# Shaping a nanobody against an AraC/XylS-type helix-turn-helix protein

The target is an HTH araC/xylS-type domain-containing protein from Bacillota, possibly just one domain of it: MLGEAVYIIQNQYSENLTLDDVARQVFISPYYLSHLFREELGVTFLEYLTRIRMEEAKRLLCDRSLTILDISARVGYEDPSYFSKVFKKNTGVSPNQYRK

The starting binder is a nanobody: QVQLQESGGGLVQAGGSLRLSCTYSGQDFIVDYMGWFRQAPGKERETVATIRLNNGRTQYADAVKGRFTISRDNAKDTVYLEMNSLKPEDTAVYYCASLEGSASLELADNWGQGTQVTVSS

Predicted complex (target, then binder):
């Protein structure tokens, strides 16, 4: 059940994915899925999703042909300012600073 | 440590308007859903409005649709509740909260201390 949820996140992180979306796909309540993440992985759903998205963003930032806007969309962020804020909180620097 | 701070509450006449603000802060704090909730004396806490920070999508309780507007400013780590056409029934303590990956009240994980809104007839 949690293993299926992790698999879904790993394959759908680039979409507009919510806890509700994953819980529906594994046929449990969002509340129970939230508990499974905290109890078994020691992180929240959002922390787990963010970790996966940030690792891919770092990889894409190495390709200077991609704009920050392009990268944010590819890793699942609809708002580039939100992406930049999350990236800075995760890595300590802005996406532009990271790619230097 | 996540900190949520509400402001903007007060006393207003029926038909009036108020704007509530909620700033959120914290080292390593990542949040995607924020909401406004309210609790009147003797009643259970209820959802007023939620917003997803990533895309700005909103949801509203039926009782406030068309009168209240939730919005966000991601640059300022702030969400707002603009309350228009206020009614005495809107009198409550209003709370800001963050929610884990969902708009559902059951998934609220950080709460502000609340701000009183009183609507006189």
């Amino acid at each position: 059940m949690l293993g299926e949820a992790v698999y879904i996140i790993q394959n759908q992180y680039s979409e507009n994915l919510t806890l509700d979306d994953v819980a529906r796909q594994v046929f449990i309540s969002p509340y129970y899925l939230s508990h499974l993440f905290r109890e078994e992985l020691g992180v929240t759903f959002l922390e787990y999703l963010t970790r996966i998205r940030m690792e891919e963003a770092k990889r894409l930032l190495c390709d200077r042909s991609l704009t920050i806007l392009d990268i944010s969309a590819r890793v699942g962020y609809e708002d580039p300012s939100y992406f930049s804020k999350v990236f800075k909180k995760n890595t300590g620097v802005s996406p532009n600073q990271y790619r230097k | 440590q996540v900190q949520l701070q509400e402001s903007g509450g007060g006393l207003v006449q029926a038909g009036g308007s108020l704007r509530l603000s909620c700033t959120y802060s914290g080292q390593d704090f990542i949040v995607d859903y924020m909401g406004w909730f309210r609790q009147a004396p003797g009643k259970e806490r209820e959802t007023v409005a939620t917003i997803r920070l990533n895309n700005g999508r909103t949801q509203y309780a039926d009782a406030v649709k068309g009168r209240f507007t939730i919005s966000r400013d991601n640059a300022k780590d702030t969400v707002y509740l603009e309350m228009n056409s206020l009614k005495p029934e809107d009198t409550a303590v209003y709370y800001c909260a963050s929610l884990e990956g969902s708009a559902s009240l059951e998934l609220a994980d950080n709460w502000g201390q609340g701000t009183q809104v009183t609507v006189s007839s």

The site spreads across the target's helices and loops, from N16–D20 through P30–R38 and L46 to G76–K89. Residues are numbered sequentially along each chain, without an antibody numbering scheme. All structures and binding effects here are computed and would need testing at the bench. Every mutation is in the binder, and each mutant is built from and compared with the working design, the best so far.

## 1. N54L

In CDR2, N54 hydrogen-bonds to the target backbone at G76, E78 and D79 and rests against target Y77 and Y82. Predicted affinity is lower with leucine. It keeps the tyrosine contacts but loses the loop hydrogen bonds, which its nonpolar side chain probably cannot compensate for.

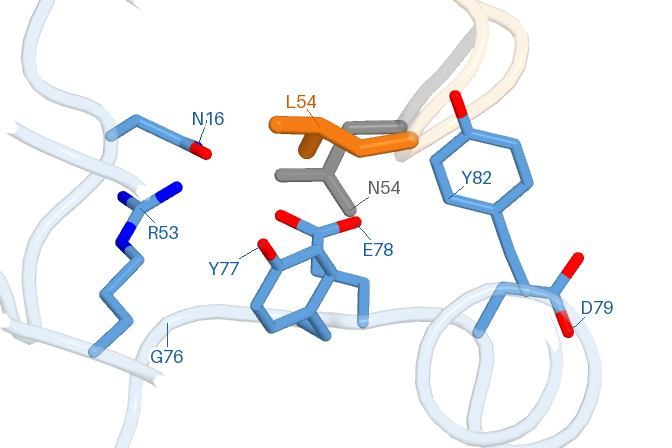
N54L near target G76–D79 and Y82, with the old side chain gray, the new one orange and target residues blue. In every panel, a dashed line is a polar contact in that particular model; the discussion ignores those that don't recur across predictions.

## 2. L53I and N55T

These CDR2 residues lie against target Y82 and E78, respectively. Predicted affinity is essentially unchanged, and the working design stays. Both replacements keep their partners, suggesting that similar-sized side chains are tolerated.

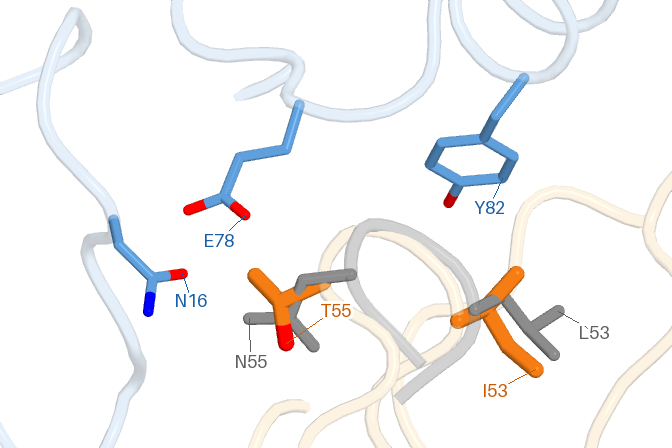
L53I and N55T beside target N16, E78 and Y82.

## 3. F29L and R52L

F29 in CDR1 hydrogen-bonds through its backbone to target K89, while R52 in CDR2 bonds to target N16 and the L17 backbone. The mutant has lower predicted affinity. The backbone bond survives, but L52 only grazes the target, making the loss of arginine's long, hydrogen-donating side chain the likelier cause.

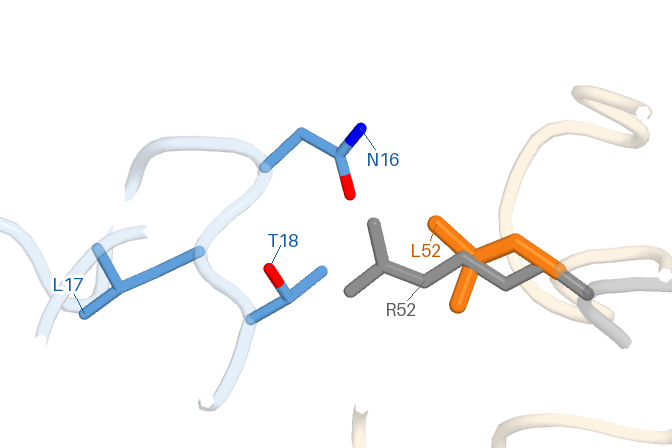
R52L beside target N16, L17 and T18.

## 4. D32H and G101I

D32 in CDR1 touches target L46, and G101 in CDR3 makes a backbone hydrogen bond with target L19. Predicted affinity is much lower, and no reliable bound structure emerges. Isoleucine may crowd a spot suited to glycine, though histidine could also be responsible.

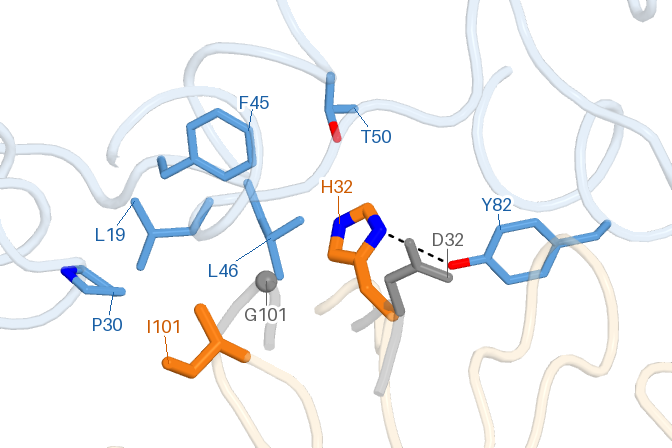
D32H and G101I near target L19, F45, L46 and Y82.

## 5. S102K

S102 in CDR3 hydrogen-bonds to target D20. Lysine gives higher predicted affinity, and this mutant becomes the working design. K102 lies against D20 and bonds to it through the binder backbone. A positive charge near this aspartate plausibly helps, although no salt bridge appears.

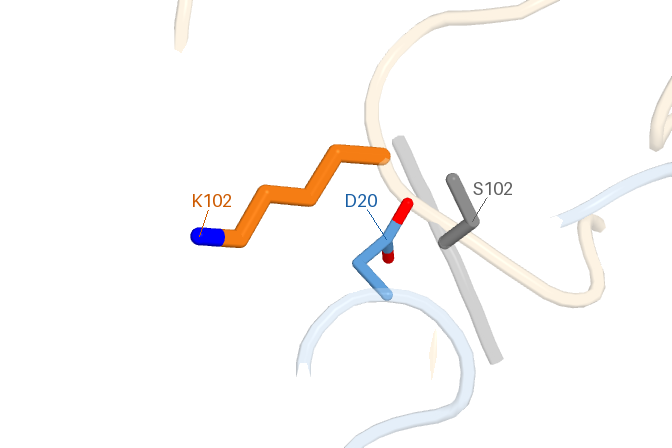
S102K beside target D20.

## 6. I30E and N54Q

I30 in CDR1 contacts target L46 and T50, and N54 holds the target backbone at E78 and D79. Together the mutations leave predicted affinity lower. E30 gains a hydrogen bond to target N90 but sits against acidic target E47, while Q54 keeps only target Y82. Charge repulsion or the lost loop bonds could be to blame.

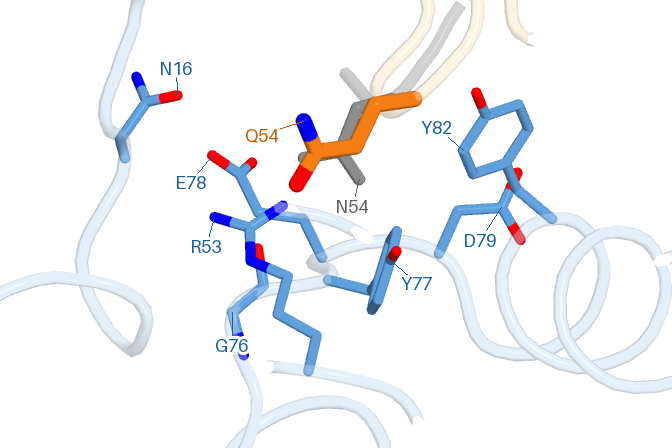
N54Q near target R53, G76–D79 and Y82.

## 7. N54M and N55D

Both asparagines hydrogen-bond to the target loop around E78. This time predicted affinity is far lower. M54 keeps the tyrosine contacts without the hydrogen bonds, and D55 puts a negative charge beside target E78, probably compounding the loss.

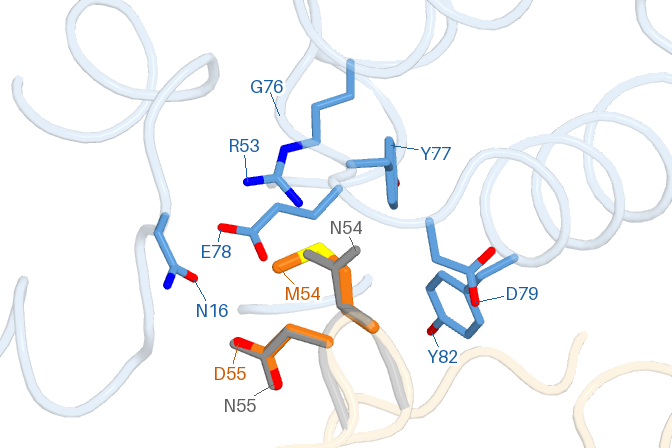
N54M and N55D near target Y77, E78, D79 and Y82.

## 8. R52F, L53A, N55Y and E106S

The CDR2 residues contact target N16, Y82 and E78, respectively, while E106 in CDR3 brushes target Y31. The result is much lower predicted affinity, with no dependable binding mode. Aromatic rings may fit poorly where polar groups bonded, but the mutations cannot be judged separately.

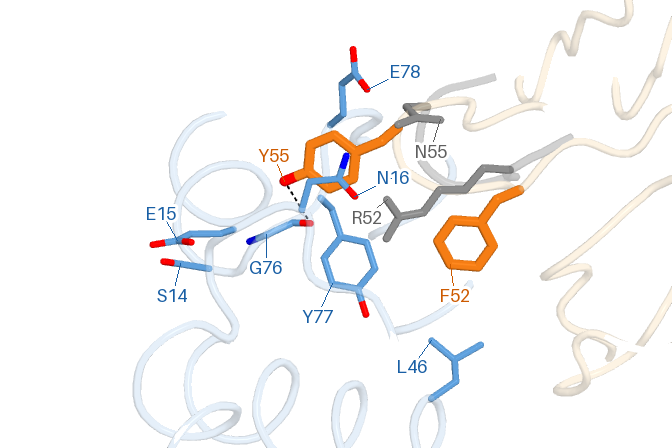
R52F and N55Y near target N16, Y77 and E78.

## 9. G26S, N54Y, G101L and K102R

G26 in CDR1 and G101 skim target K89 and D20, respectively. N54 bonds to the target's E78 loop, and K102 engages target D20. Predicted affinity is far lower, and the binder's placement is uncertain. Every replacement is larger, so crowding is one possibility.

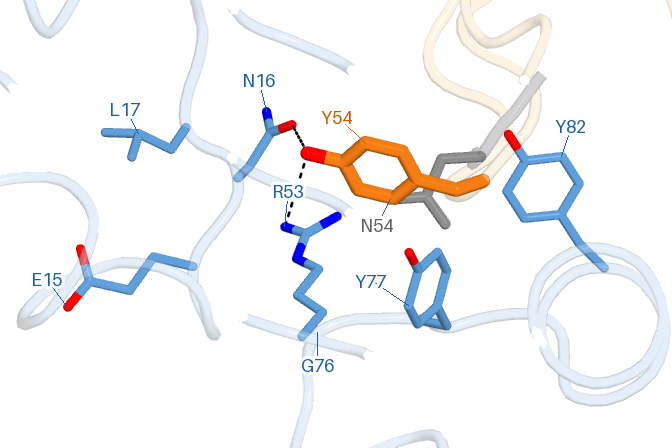
N54Y near target R53, G76, Y77 and Y82.

## 10. Y33F and A108V

Y33 in CDR1 just reaches target T18, and A108 in CDR3 has no stable target contact. Predicted affinity is higher, so both mutations enter the working design. F33 settles against T18, perhaps more easily without the hydroxyl. V108 still has no steady partner, so any contribution is probably indirect.

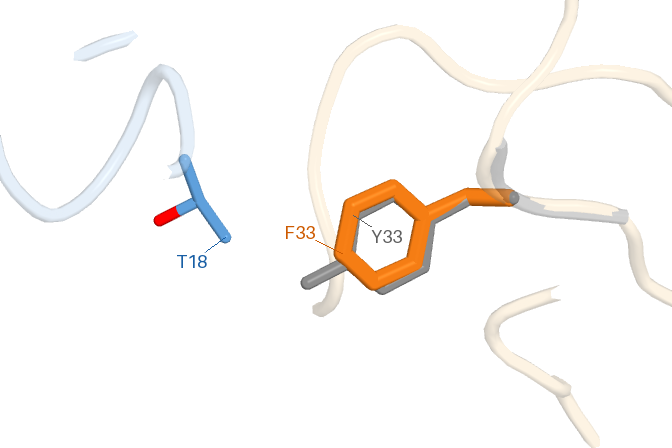
Y33F beside target T18.

## 11. I30A and L107R

I30 now touches target L46, V86 and K89, while L107 in CDR3 covers target P30 and Y31. This pair has much lower predicted affinity. A30 loses V86 and K89, and R107 keeps its neighbors while adding a salt bridge to target D20. That bridge may not repay the cost of placing charge on a largely nonpolar patch, though the smaller alanine could also matter.

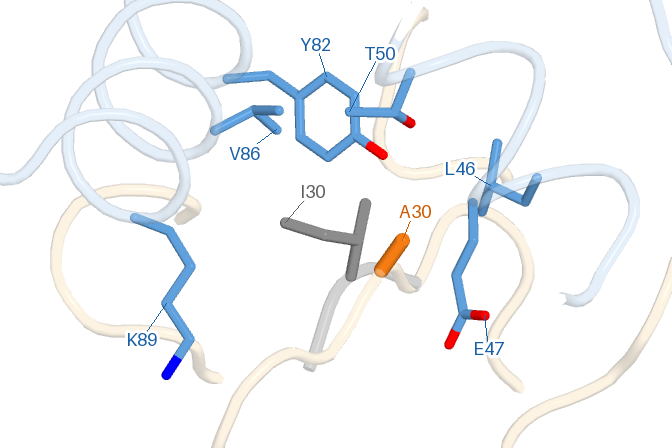
I30A near target L46, E47, V86 and K89.

## 12. D28S, D32M, N55F and K102L

D28 in CDR1 grazes target K89, D32 touches target L46 and Y82, N55 bonds to target E78, and K102 meets target D20. Predicted affinity ends up far lower. M32 and F55 reach target T18 and N16, respectively, but the E78 bond goes and L102 keeps only its backbone bond. Nonpolar contact seems a poor trade for polar and charged groups here.

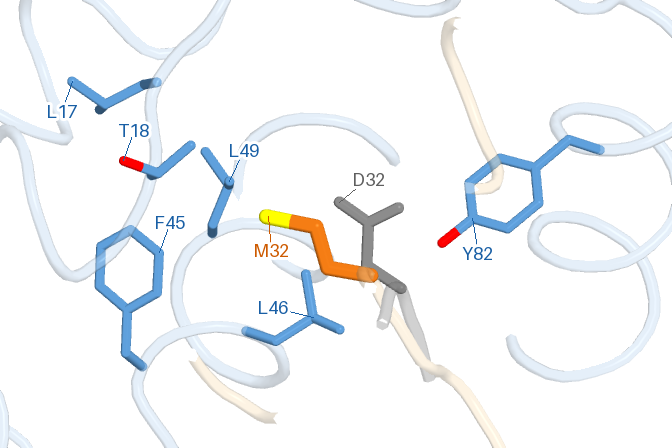
D32M near target T18, L46 and Y82.

## 13. I30E, V31G, N54Q and D109Q

I30 sits against target L46, V86 and K89, and the backbone of neighboring V31 bonds to target Y82. N54 holds the target's G76–D79 loop, and D109 in CDR3 forms a salt bridge with target R38. The combination has higher predicted affinity and becomes the working design.

Q54 now hydrogen-bonds to target R53, binder N55 switches to target N16, and binder R57 pairs with target E78. Meanwhile E30 lies near the like-charged target E47, and G31 and Q109 make little contact. I30E and N54Q fared worse in mutant 6, so context evidently matters. Glycine may let the loops resettle, but no mutant isolates it.

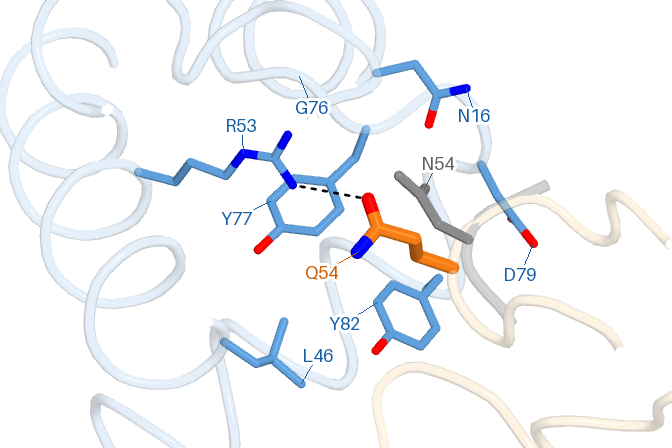
N54Q near target N16, R53, Y77 and Y82.

## 14. K102S and Q109D

K102 engages target D20, while Q109 lightly touches target T44. Restoring the starting residues makes predicted affinity much lower. S102 bonds to D20 and D109 regains the salt bridge with target R38, so these contacts explain the result poorly. Losing lysine probably contributes, in line with mutant 5.

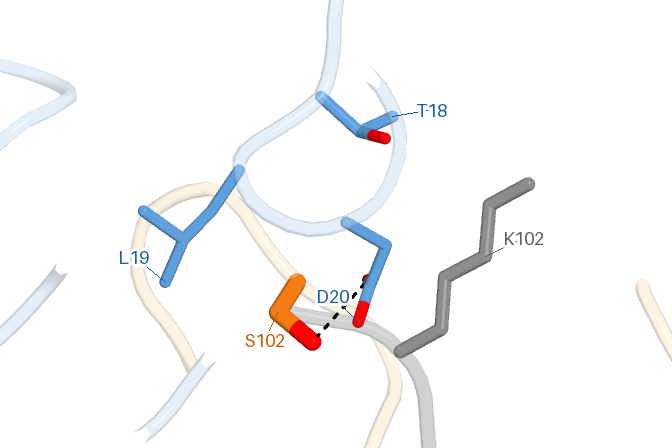
K102S beside target T18, L19 and D20.

## 15. R52L, L53T, E100L and L107A

R52 bonds to target N16 and L17, and L53 brushes target Y82. In CDR3, E100 bonds to target S34 and pairs with target R38, while L107 covers target L19, P30 and Y31. Far lower predicted affinity follows, without a trustworthy complex. Removing polar anchors and nonpolar bulk together probably leaves too little to position the binder.

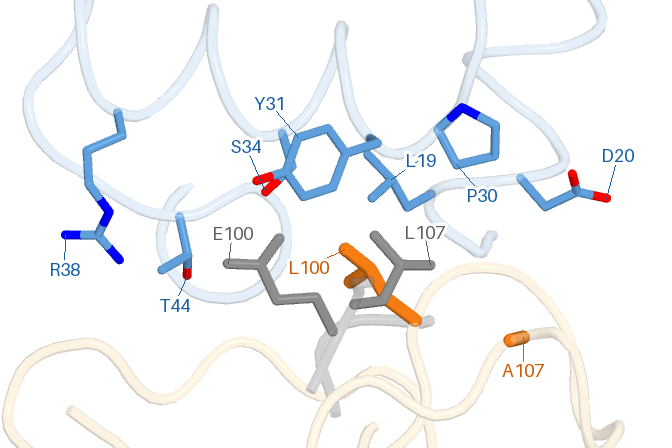
E100L and L107A near target L19, P30, Y31, S34 and R38.

## 16. Q27K and L53G

Q27 in CDR1 and L53 make only glancing contact with target K89 and Y82, respectively. Predicted affinity is lower for this mutant. K27 has no steady partner, G53 remains marginal, and binder R72 loses its salt bridge to target D79. Glycine may loosen CDR2, or lysine may be repelled by K89.

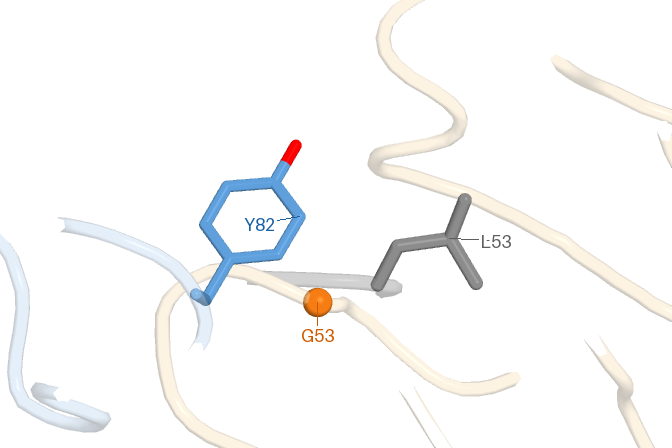
L53G beside target Y82.

## 17. E30Q, R52Y, G101L and L107M

E30 adjoins target E47, and R52 bonds to target N16 and L17. G101 skims target D20, and L107 covers the target patch around P30. Predicted affinity is much lower, with no reliable placement. Every mutant altering R52 or enlarging G101 has fared worse, making these plausible causes, though neither is tested alone.

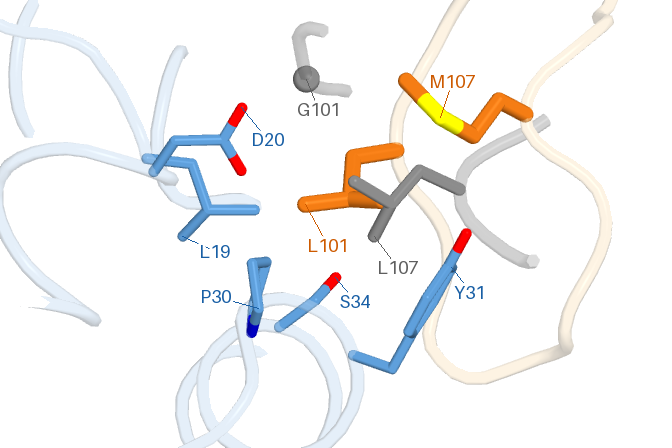
G101L and L107M near target L19, D20, P30 and Y31.

## What this target wants

The best design is mutant 13, which carries I30E, V31G, Y33F, N54Q, S102K, A108V and D109Q. Its interface is modelled with confidence, and its predicted affinity is much higher than the starting nanobody's.

Its sequence is: QVQLQESGGGLVQAGGSLRLSCTYSGQDFEGDFMGWFRQAPGKERETVATIRLQNGRTQYADAVKGRFTISRDNAKDTVYLEMNSLKPEDTAVYYCASLEGKASLELVQNWGQGTQVTVSS

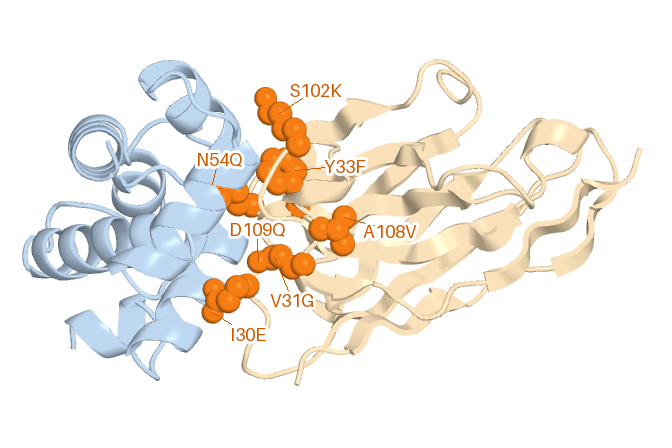
The final complex, with the target pale blue, the binder pale orange and mutated side chains as orange spheres.

In CDR3, the predictions favor lysine at 102 beside target D20, the only gain traced to a single mutation. They also support keeping acidic E100 against target S34 and R38, tiny G101, and nonpolar L107 over target L19, P30 and Y31, though these were only changed in combinations.

In CDR1 and CDR2, the favored design places F33 on target T18, D32 on target L46, and hydrogen-donating R52 and N55 at target N16. Position 54 appears to suit an amide, with asparagine bonding to the target loop or, in a suitable context, glutamine reaching target R53. Binder R57, R72 and D77 add salt bridges to target E78, D79 and K85, respectively.

The predictions argue against nonpolar replacements at binder positions 52 and 54, bulk at 101, and an acid at 55 facing target E78. They also caution against judging by salt bridges alone, since mutants 11 and 14 each gain one yet have much lower predicted affinity.